The target is a DUF5926 domain-containing protein from Frankiales.

Target sequence: MTSAYWCRMKERTHLRWVLPEAEDELLDALARLSVDRGLGLGPETRYVGSFRAHGLLVPVWDAPLDREAEAMEEPAVALRARLDEALATDQPLTAEQRRARSGLLSRQLTLN

Starting binder: GPDDLTVTVTLNNMDDYILANVEVKSPSGSTVEADLFVYFEEDDTDNTRTQTATVELDGVTYELTFVFTQEDGSTDAEDIDVTLKIREA

Folding the sequences together gives this model.
């Protein structure tokens, strides 16, 4: 049974959300939500990481391949609200949150 | 020519791969972008992954060959070495 469950999890789509806020503020907020298990986008979704596009942070989730965009609207509104709340806090990050933040960092290289 | 290009790679930690965002910029300021998905298997003794991107910039086609190398078997972007070879196609 474990094998069948594992195979189904491989058939997923990626959901991307371009966030307009400054990267440093977003990294703090995402770190807070990560520790609080608040990064979810609804049932059977999983935060898989973040990348950068044109200087903006783009978190990514996977979801079932057949998940319709309409089904993601309510979870996205809820996540936006949690993100706004996390962005509004000015408390220092805890040690656990700092560790989560480190995992969200990117590394930029100039080659040639 | 190939030596005139500025290539910037941003390595992003994803859950089981590295997402490499590539930007190629010419001296004229023209840019082109590409994404590379780099997977390192857990039991793989080969600690390198080679990926090629073909881009057109200012009417010239270039082939970019990237080699991603794990440091100490790590999949963290901080521990990935990247080398690049560019040729005019």
């Amino acid at each position: 049974m474990t094998s069948a469950y594992w195979c189904r999890m491989k058939e997923r789509t990626h959901l991307r959300w371009v966030l307009p806020e400054a990267e440093d503020e977003l990294l703090d907020a995402l770190a807070r939500l990560s520790v609080d298990r608040g990064l979810g986008l609804g049932p059977e979704t999983r935060y898989v990481g973040s990348f950068r596009a044109h200087g903006l942070l783009v978190p990514v989730w996977d979801a079932p391949l057949d998940r319709e965009a309409e089904a993601m609207e309510e979870p996205a509104v809820a996540l936006r609200a949690r993100l706004d709340e996390a962005l509004a806090t000015d408390q220092p990050l805890t040690a656990e949150q700092r560790r989560a933040r480190s995992g969200l960092l990117s590394r930029q290289l100039t080659l040639n | 020519g190939p030596d005139d290009l500025t290539v910037t790679v941003t390595l992003n930690n994803m859950d089981d791969y590295i997402l490499a965002n590539v930007e190629v910029k010419s001296p004229s300021g023209s840019t082109v972008e590409a994404d590379l998905f780099v997977y390192f298997e857990e039991d793989d003794t080969d600690n390198t992954r080679t990926q090629t991107a073909t881009v057109e910039l200012d009417g010239v086609t270039y082939e970019l060959t990237f080699v991603f190398t794990q440091e100490d078997g790590s999949t963290d972007a901080e521990d990935i070495d990247v080398t690049l070879k560019i040729r005019e196609a």

The structures here are computed, and every effect on binding is a prediction drawn from how a model rates the interface, with nothing measured.

Step 1 makes the binder edits N13→D/M14→F/L57→I. N13 grazes the target's V48, G49, S50, G103 and L105, M14 rests against V48, G49 and V60, and L57 has no lasting contact. The variant is a far poorer predicted binder than the starting design, which remains the incumbent. The model cannot place it reliably. A new charge or a rigid ring may fit this patch badly, but the edits cannot be separated here.

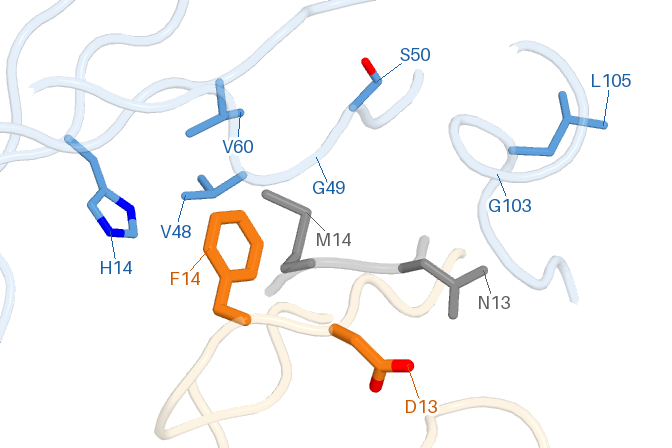
M14→F and N13→D near the target's V48, G49, S50 and V60, with old side chains gray, new ones orange and target residues blue. Throughout, dashed lines are the polar contacts of just the one model drawn; only those that persist from model to model count as bonds in the text.

Step 2 is D15→N. This loop aspartate forms a salt bridge with the target's R46, and meets V48 through both packing and a backbone hydrogen bond. The score is about level, so the incumbent stays. Asparagine loses the salt bridge but keeps both V48 contacts, and the binder's Y17 now leans on V48 too. The charge seems dispensable, unless that extra packing compensates.

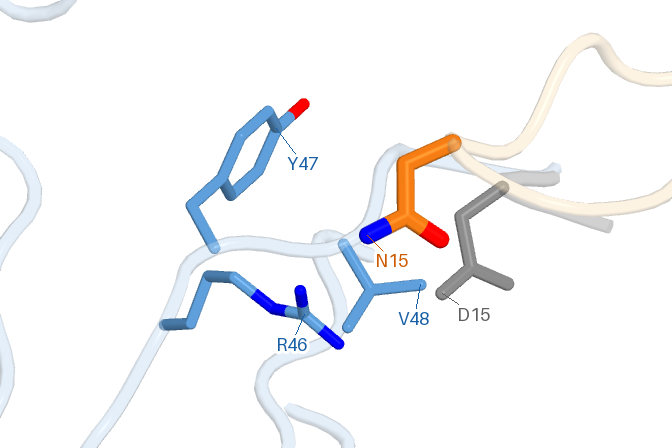
D15→N beside the target's R46, Y47 and V48.

Step 3 tries D35→E, at a strand 3 position with no regular target contact. The variant is superior by the score and becomes the incumbent. E35 forms a salt bridge with the target's R16. The charge is unchanged, so the likely gain is reach: one more methylene brings the carboxylate to the arginine.

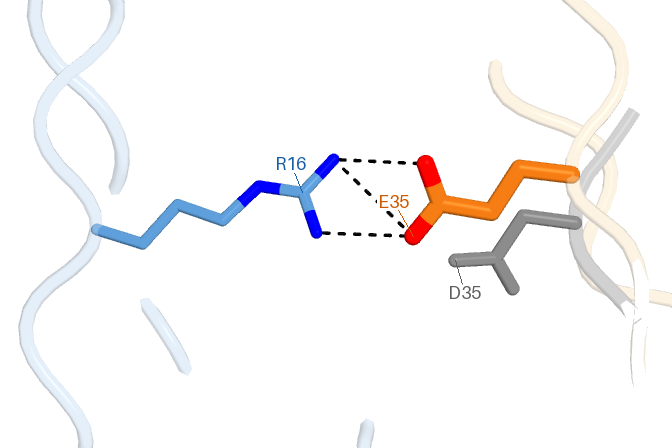
D35→E and the target's R16.

Step 4 combines N21→T/D72→P/D76→S. N21 hydrogen-bonds to the backbone of the target's R52, while both loop aspartates lie clear of the interface. By the score this is far inferior, and it is dropped. No dependable complex emerges, so the contacts cannot say whether the change at 21, the altered loop or their combination is responsible.

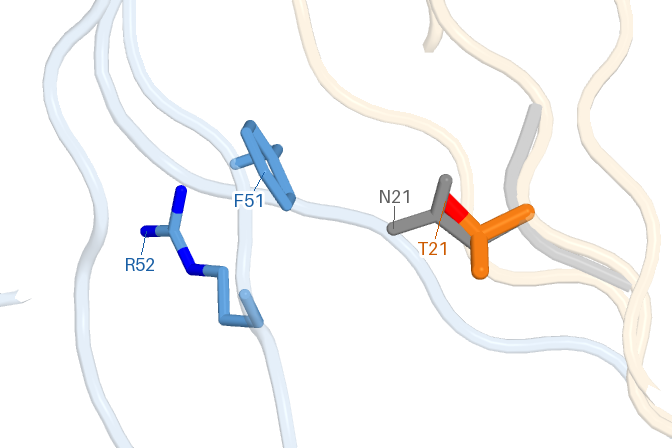
N21→T near the target's F51 and R52, overlaid on the earlier pose.

Step 5 is V7→Q. In strand 1, V7 pairs backbone to backbone with the target's L111 and lies against N112. The result is a much poorer predicted binder, with no trustworthy placement. Valine is hydrophobic and favors strands, so a flexible, polar glutamine may loosen this stretch of pairing.

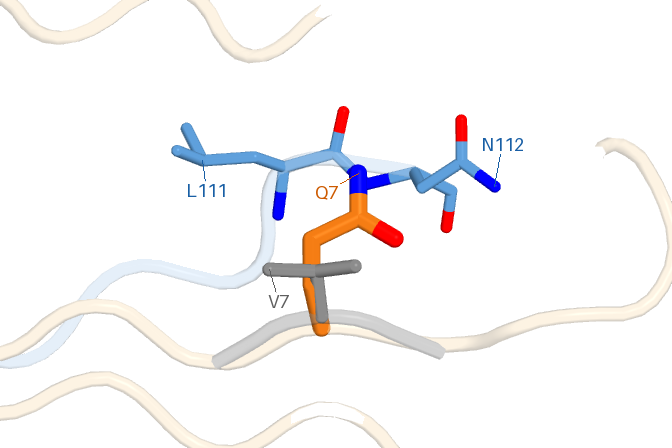
V7→Q by the target's L111 and N112, superimposed on the earlier pose.

Step 6 brings Y17→F/N21→T/D76→S. Y17 just brushes the target's H14, N21 has its bond to the R52 backbone, and D76 makes no consistent contact. This is a better predicted binder, and all three edits enter the incumbent. F17 settles against H14, T21 only skims F51 and R52, and S76 stays out of contact. Closer ring packing may help, though no edit is isolated. The N21 hydrogen bond is evidently expendable, and N21→T and D76→S cannot by themselves explain step 4.

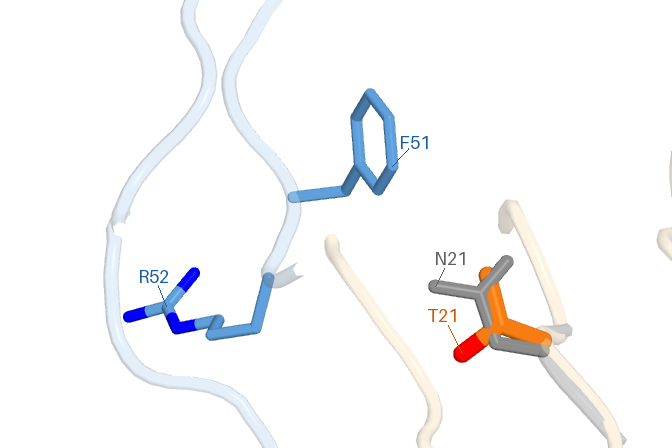
N21→T next to the target's F51 and R52.

In step 7 the edits are L5→F/V7→A/V82→I. L5 has a backbone hydrogen bond to the target's N112, V7 pairs with L111, and V82 sits against L109 and L111. The variant comes out far inferior by the score. A7 and I82 keep their contacts, but F5 only grazes L111 and N112. The binder also loses P2's bond to N112 and the packing of F66 and L84 on L111. Resizing these side chains together probably disturbs the fit around the target's tail.

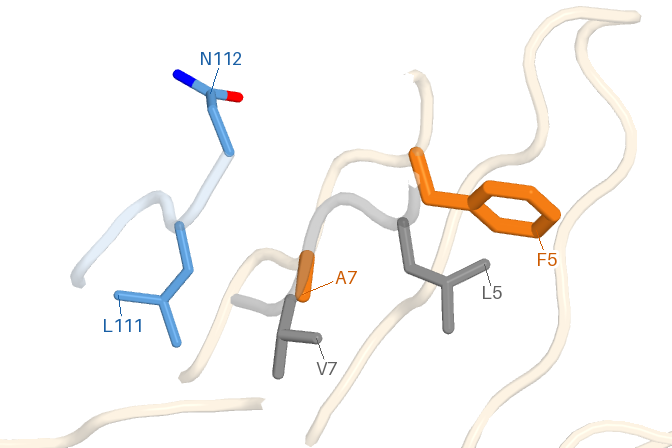
V7→A and L5→F at the target's L111 and N112.

Step 8 tests E33→N/V82→T/I86→Q. E33 lightly touches the target's H54, V82 covers L109 and L111, and I86 rests on N112. Predicted binding is much poorer. N33 loses contact, T82 hardly meets the two leucines, and the binder's A77 loses its bond to R107, although Q86 hydrogen-bonds to N112. Threonine has valine's shape but swaps a methyl for a hydroxyl, making it a plausible suspect beside two leucines.

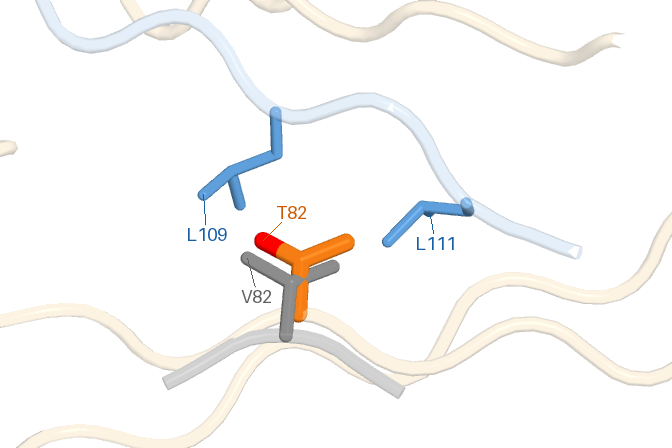
V82→T facing the target's L109 and L111.

Step 9 is M14→F/E23→D/L57→I. Only M14 has steady target contacts, with V48, G49, S50 and V60. Against the incumbent, this is far inferior by the score. F14 touches the same four residues, D23 and I57 remain out of contact, and the binder even gains V7 packing on N112 and a salt bridge from D16 to R46. The contacts do not explain the drop. M14→F and L57→I also came together in step 1, so either could be the liability.

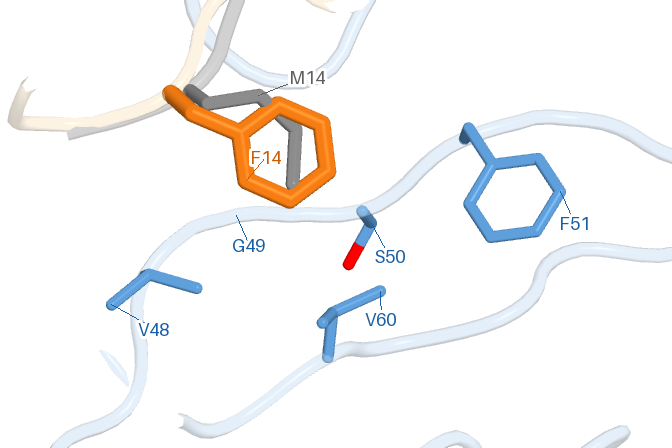
M14→F among the target's V48, G49, S50, F51 and V60.

Step 10 applies V7→Q to the present incumbent, where V7 still pairs with the target's L111. Once more it is a far poorer predicted binder that the model cannot dock convincingly. Seeing this in two backgrounds supports the inference that the side chain matters even where the main contact is through backbone.

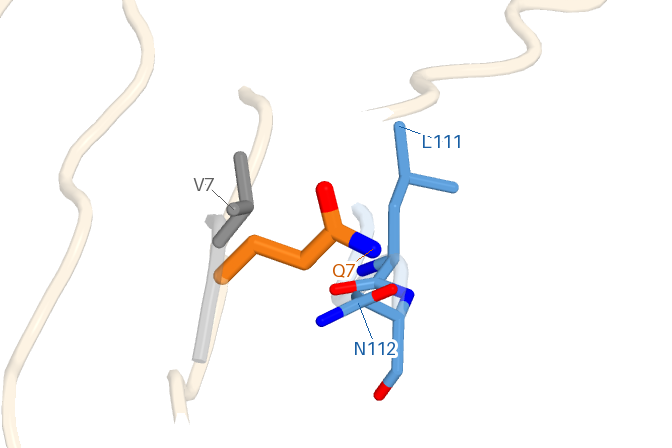
V7→Q with the target's L111 and N112, set onto the earlier pose.

Step 11 makes N12→E/N13→E/A77→D. N12 lies against the target's F51, N13 hydrogen-bonds to the G103 backbone, and A77 makes a backbone hydrogen bond to R107. The score marks it as far inferior, and no reliable arrangement is found. Despite the target's nearby arginines, three new carboxylates may be costly to strip of water, especially beside an aromatic ring.

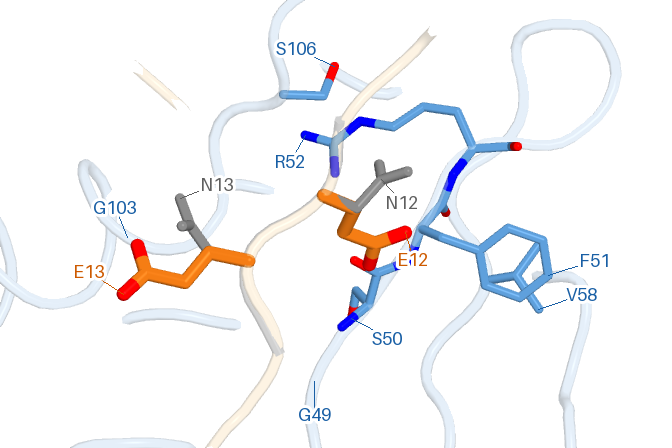
N12→E and N13→E near the target's F51, R52 and G103, overlaid on the earlier pose.

Step 12 uses L11→D/D15→E/T21→D. L11 pairs with the backbone of the target's R107, D15 engages R46 and V48, and T21 skims F51 and R52. This variant is a much poorer predicted binder, with its position left uncertain. Aspartate is a weak strand former, so putting it into two strands may undermine the sheet, though the longer E15 could also contribute.

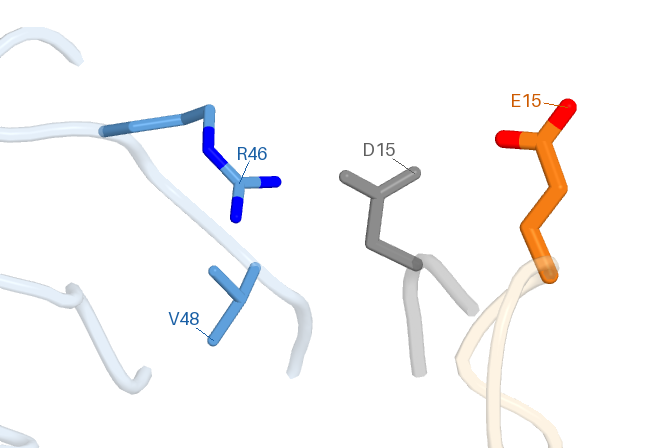
D15→E by the target's R46 and V48, superimposed on the earlier pose.

Step 13 is E33→S/E35→K/L84→R. E33 brushes the target's H54, E35 bridges to R16, and L84 nestles against L111. It proves far inferior by the score and yields no credible complex. There are two likely problems: lysine would repel R16, and arginine brings charge to a hydrophobic contact.

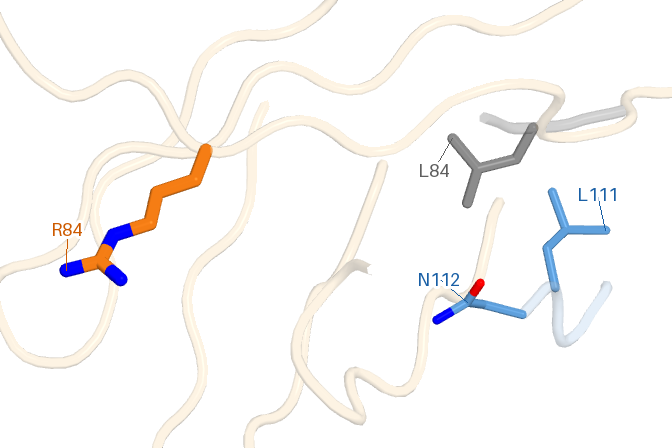
L84→R near the target's L111 and N112, set onto the earlier pose.

Step 14 tries E33→H/E35→D/F37→L. E33 and E35 start as in the previous step, and F37 lightly touches the target's H14 and R16. The prediction is for much poorer binding, without a settled placement. Returning to D35 presumably forfeits the salt bridge from step 3, but the starting design docked with that aspartate, so the other edits probably add to the loss.

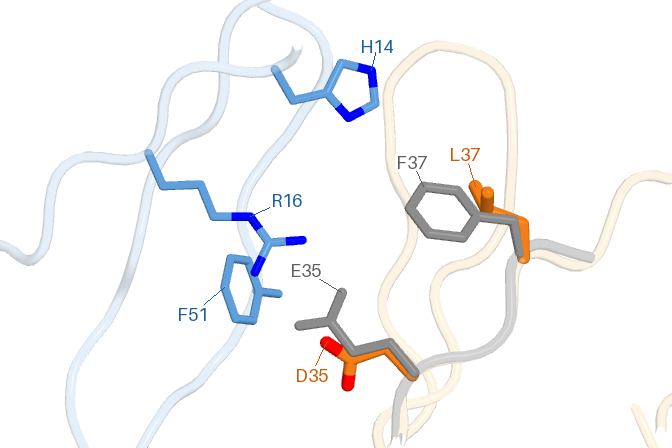
E35→D and F37→L near the target's H14, R16 and F51, overlaid on the earlier pose.

Step 15 makes the single edit N12→L, where the asparagine lies against the target's F51. By the score it is far inferior, and the model finds no dependable binding mode. Leucine might seem a natural partner for phenylalanine, but this site probably needs a compact polar amide, which in the starting design also hydrogen-bonds to R52.

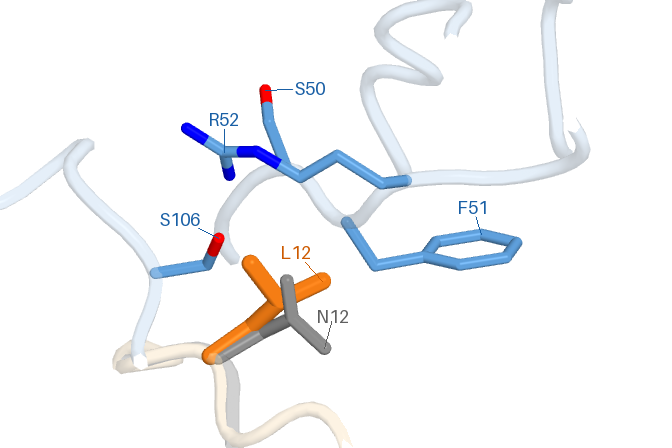
N12→L amid the target's S50, F51, R52 and S106, superimposed on the earlier pose.

Step 16 takes N13→D alone, replacing a residue that hydrogen-bonds to the backbone of the target's G103. It is a poorer predicted binder, though by less than in step 1. D13 merely grazes G49 and G103, while the binder's T21 gains packing on F51. Asparagine can donate a hydrogen bond to a backbone carbonyl and aspartate cannot, which likely explains the loss.

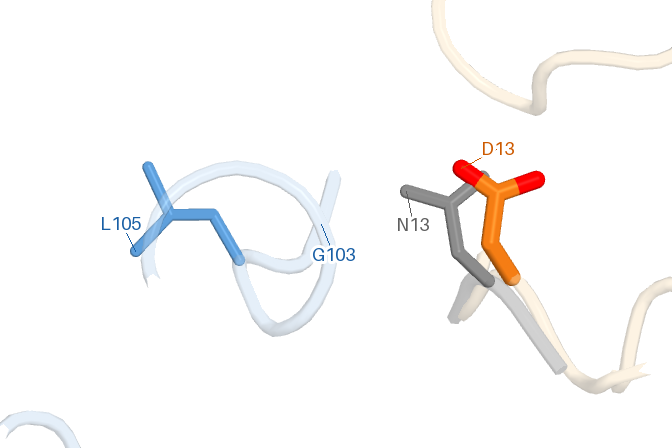
N13→D beside the target's G103 and L105.

Step 17 combines V9→Y/T10→L/L84→Y. V9 pairs with the target's L109 and touches L111, T10 hydrogen-bonds to Q108, and L84 also meets L111. The variant is far inferior by the score and cannot be placed with confidence. Two tyrosines may overcrowd the space around L111, and leucine cannot make T10's side-chain hydrogen bond.

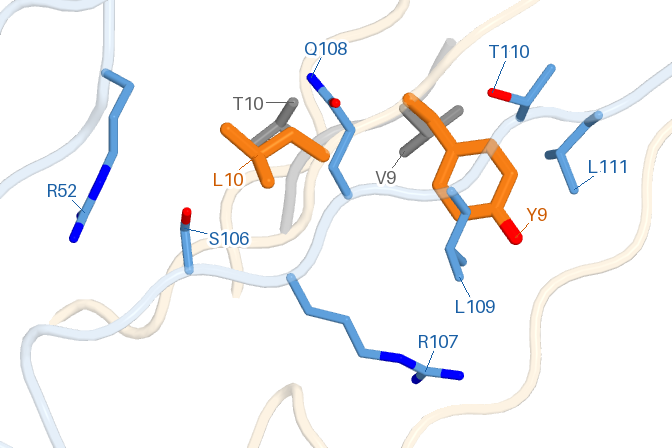
V9→Y and T10→L along the target's S106 to L111, set onto the earlier pose.

Step 18 is L5→I/N12→M/L84→P. The old residues contact the target's N112, F51 and L111, respectively. A far poorer predicted binder results, again without a reliable complex. Proline lacks the backbone NH needed for regular pairing and may break strand 6, while methionine repeats the hydrophobic swap at 12 that fared badly in step 15.

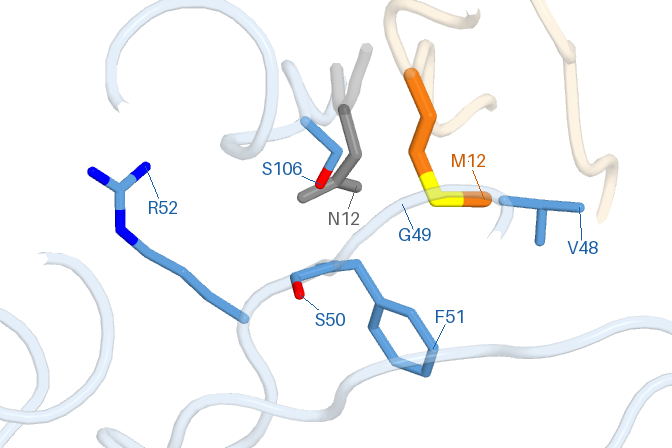
N12→M near the target's S50, F51, R52 and S106.

Step 19 makes D16→G/D72→P/A77→I, all in loops. Neither aspartate holds a target contact, and A77 has its backbone hydrogen bond to the target's R107. This variant is superior by the score and takes over as incumbent. I77 keeps that bond and adds packing against S106 and R107, while G16 and P72 stay out of contact. Elsewhere, the binder's N12 bonds to R52, T21 meets F51 and F37 reaches M9.

The larger hydrophobic side chain at 77 is a plausible source of the gain, but changes in loop shape could share the credit. All three edits from step 4 are now present, so their effect apparently depends on the surrounding sequence.

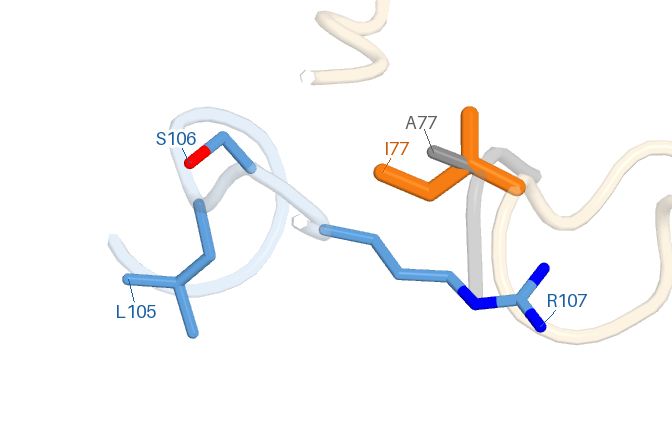
A77→I against the target's L105, S106 and R107.

The best design overall carries D16→G/Y17→F/N21→T/D35→E/D72→P/D76→S/A77→I. It is a far better predicted binder than the start, with a confidently modelled interface.

Final binder: GPDDLTVTVTLNNMDGFILATVEVKSPSGSTVEAELFVYFEEDDTDNTRTQTATVELDGVTYELTFVFTQEPGSTSIEDIDVTLKIREA

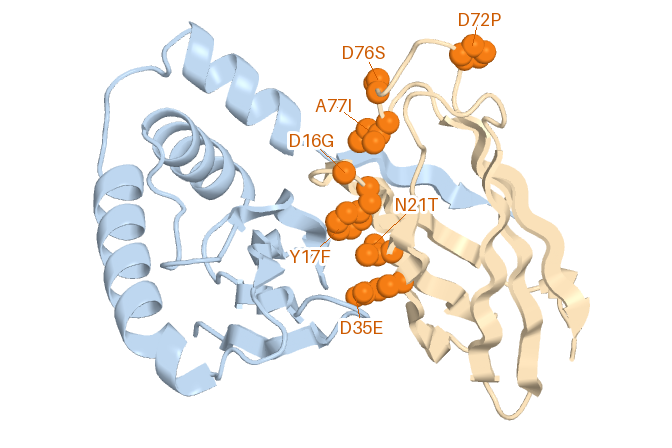
The whole final complex, with the target pale blue, the binder pale orange and side chains changed from the start as orange spheres.

Against this target, the predictions favor a binder strand that pairs through V7, V9 and L11 with the target's L111, L109 and R107, with T10 hydrogen-bonding to Q108. They favor moderately sized hydrophobic residues at binder positions 7, 82 and 84, near the target's tail and its leucines. At 12 and 13 they favor asparagine, near the target's F51, R52 and G103, and at 35 a glutamate long enough to reach R16. The charge at 15 appears optional. M14 against the target's V48 to S50, F17 against H14 and I77 against S106 and R107 also belong to the favored arrangement, though none was tested alone.

The clearest things to avoid, by these predictions, are glutamine at 7, leucine at 12 and aspartate at 13. Evidence from combined edits also argues against bulky rings, polar groups or proline around the target's L111, extra acids in strand 1, and a positive charge facing R16.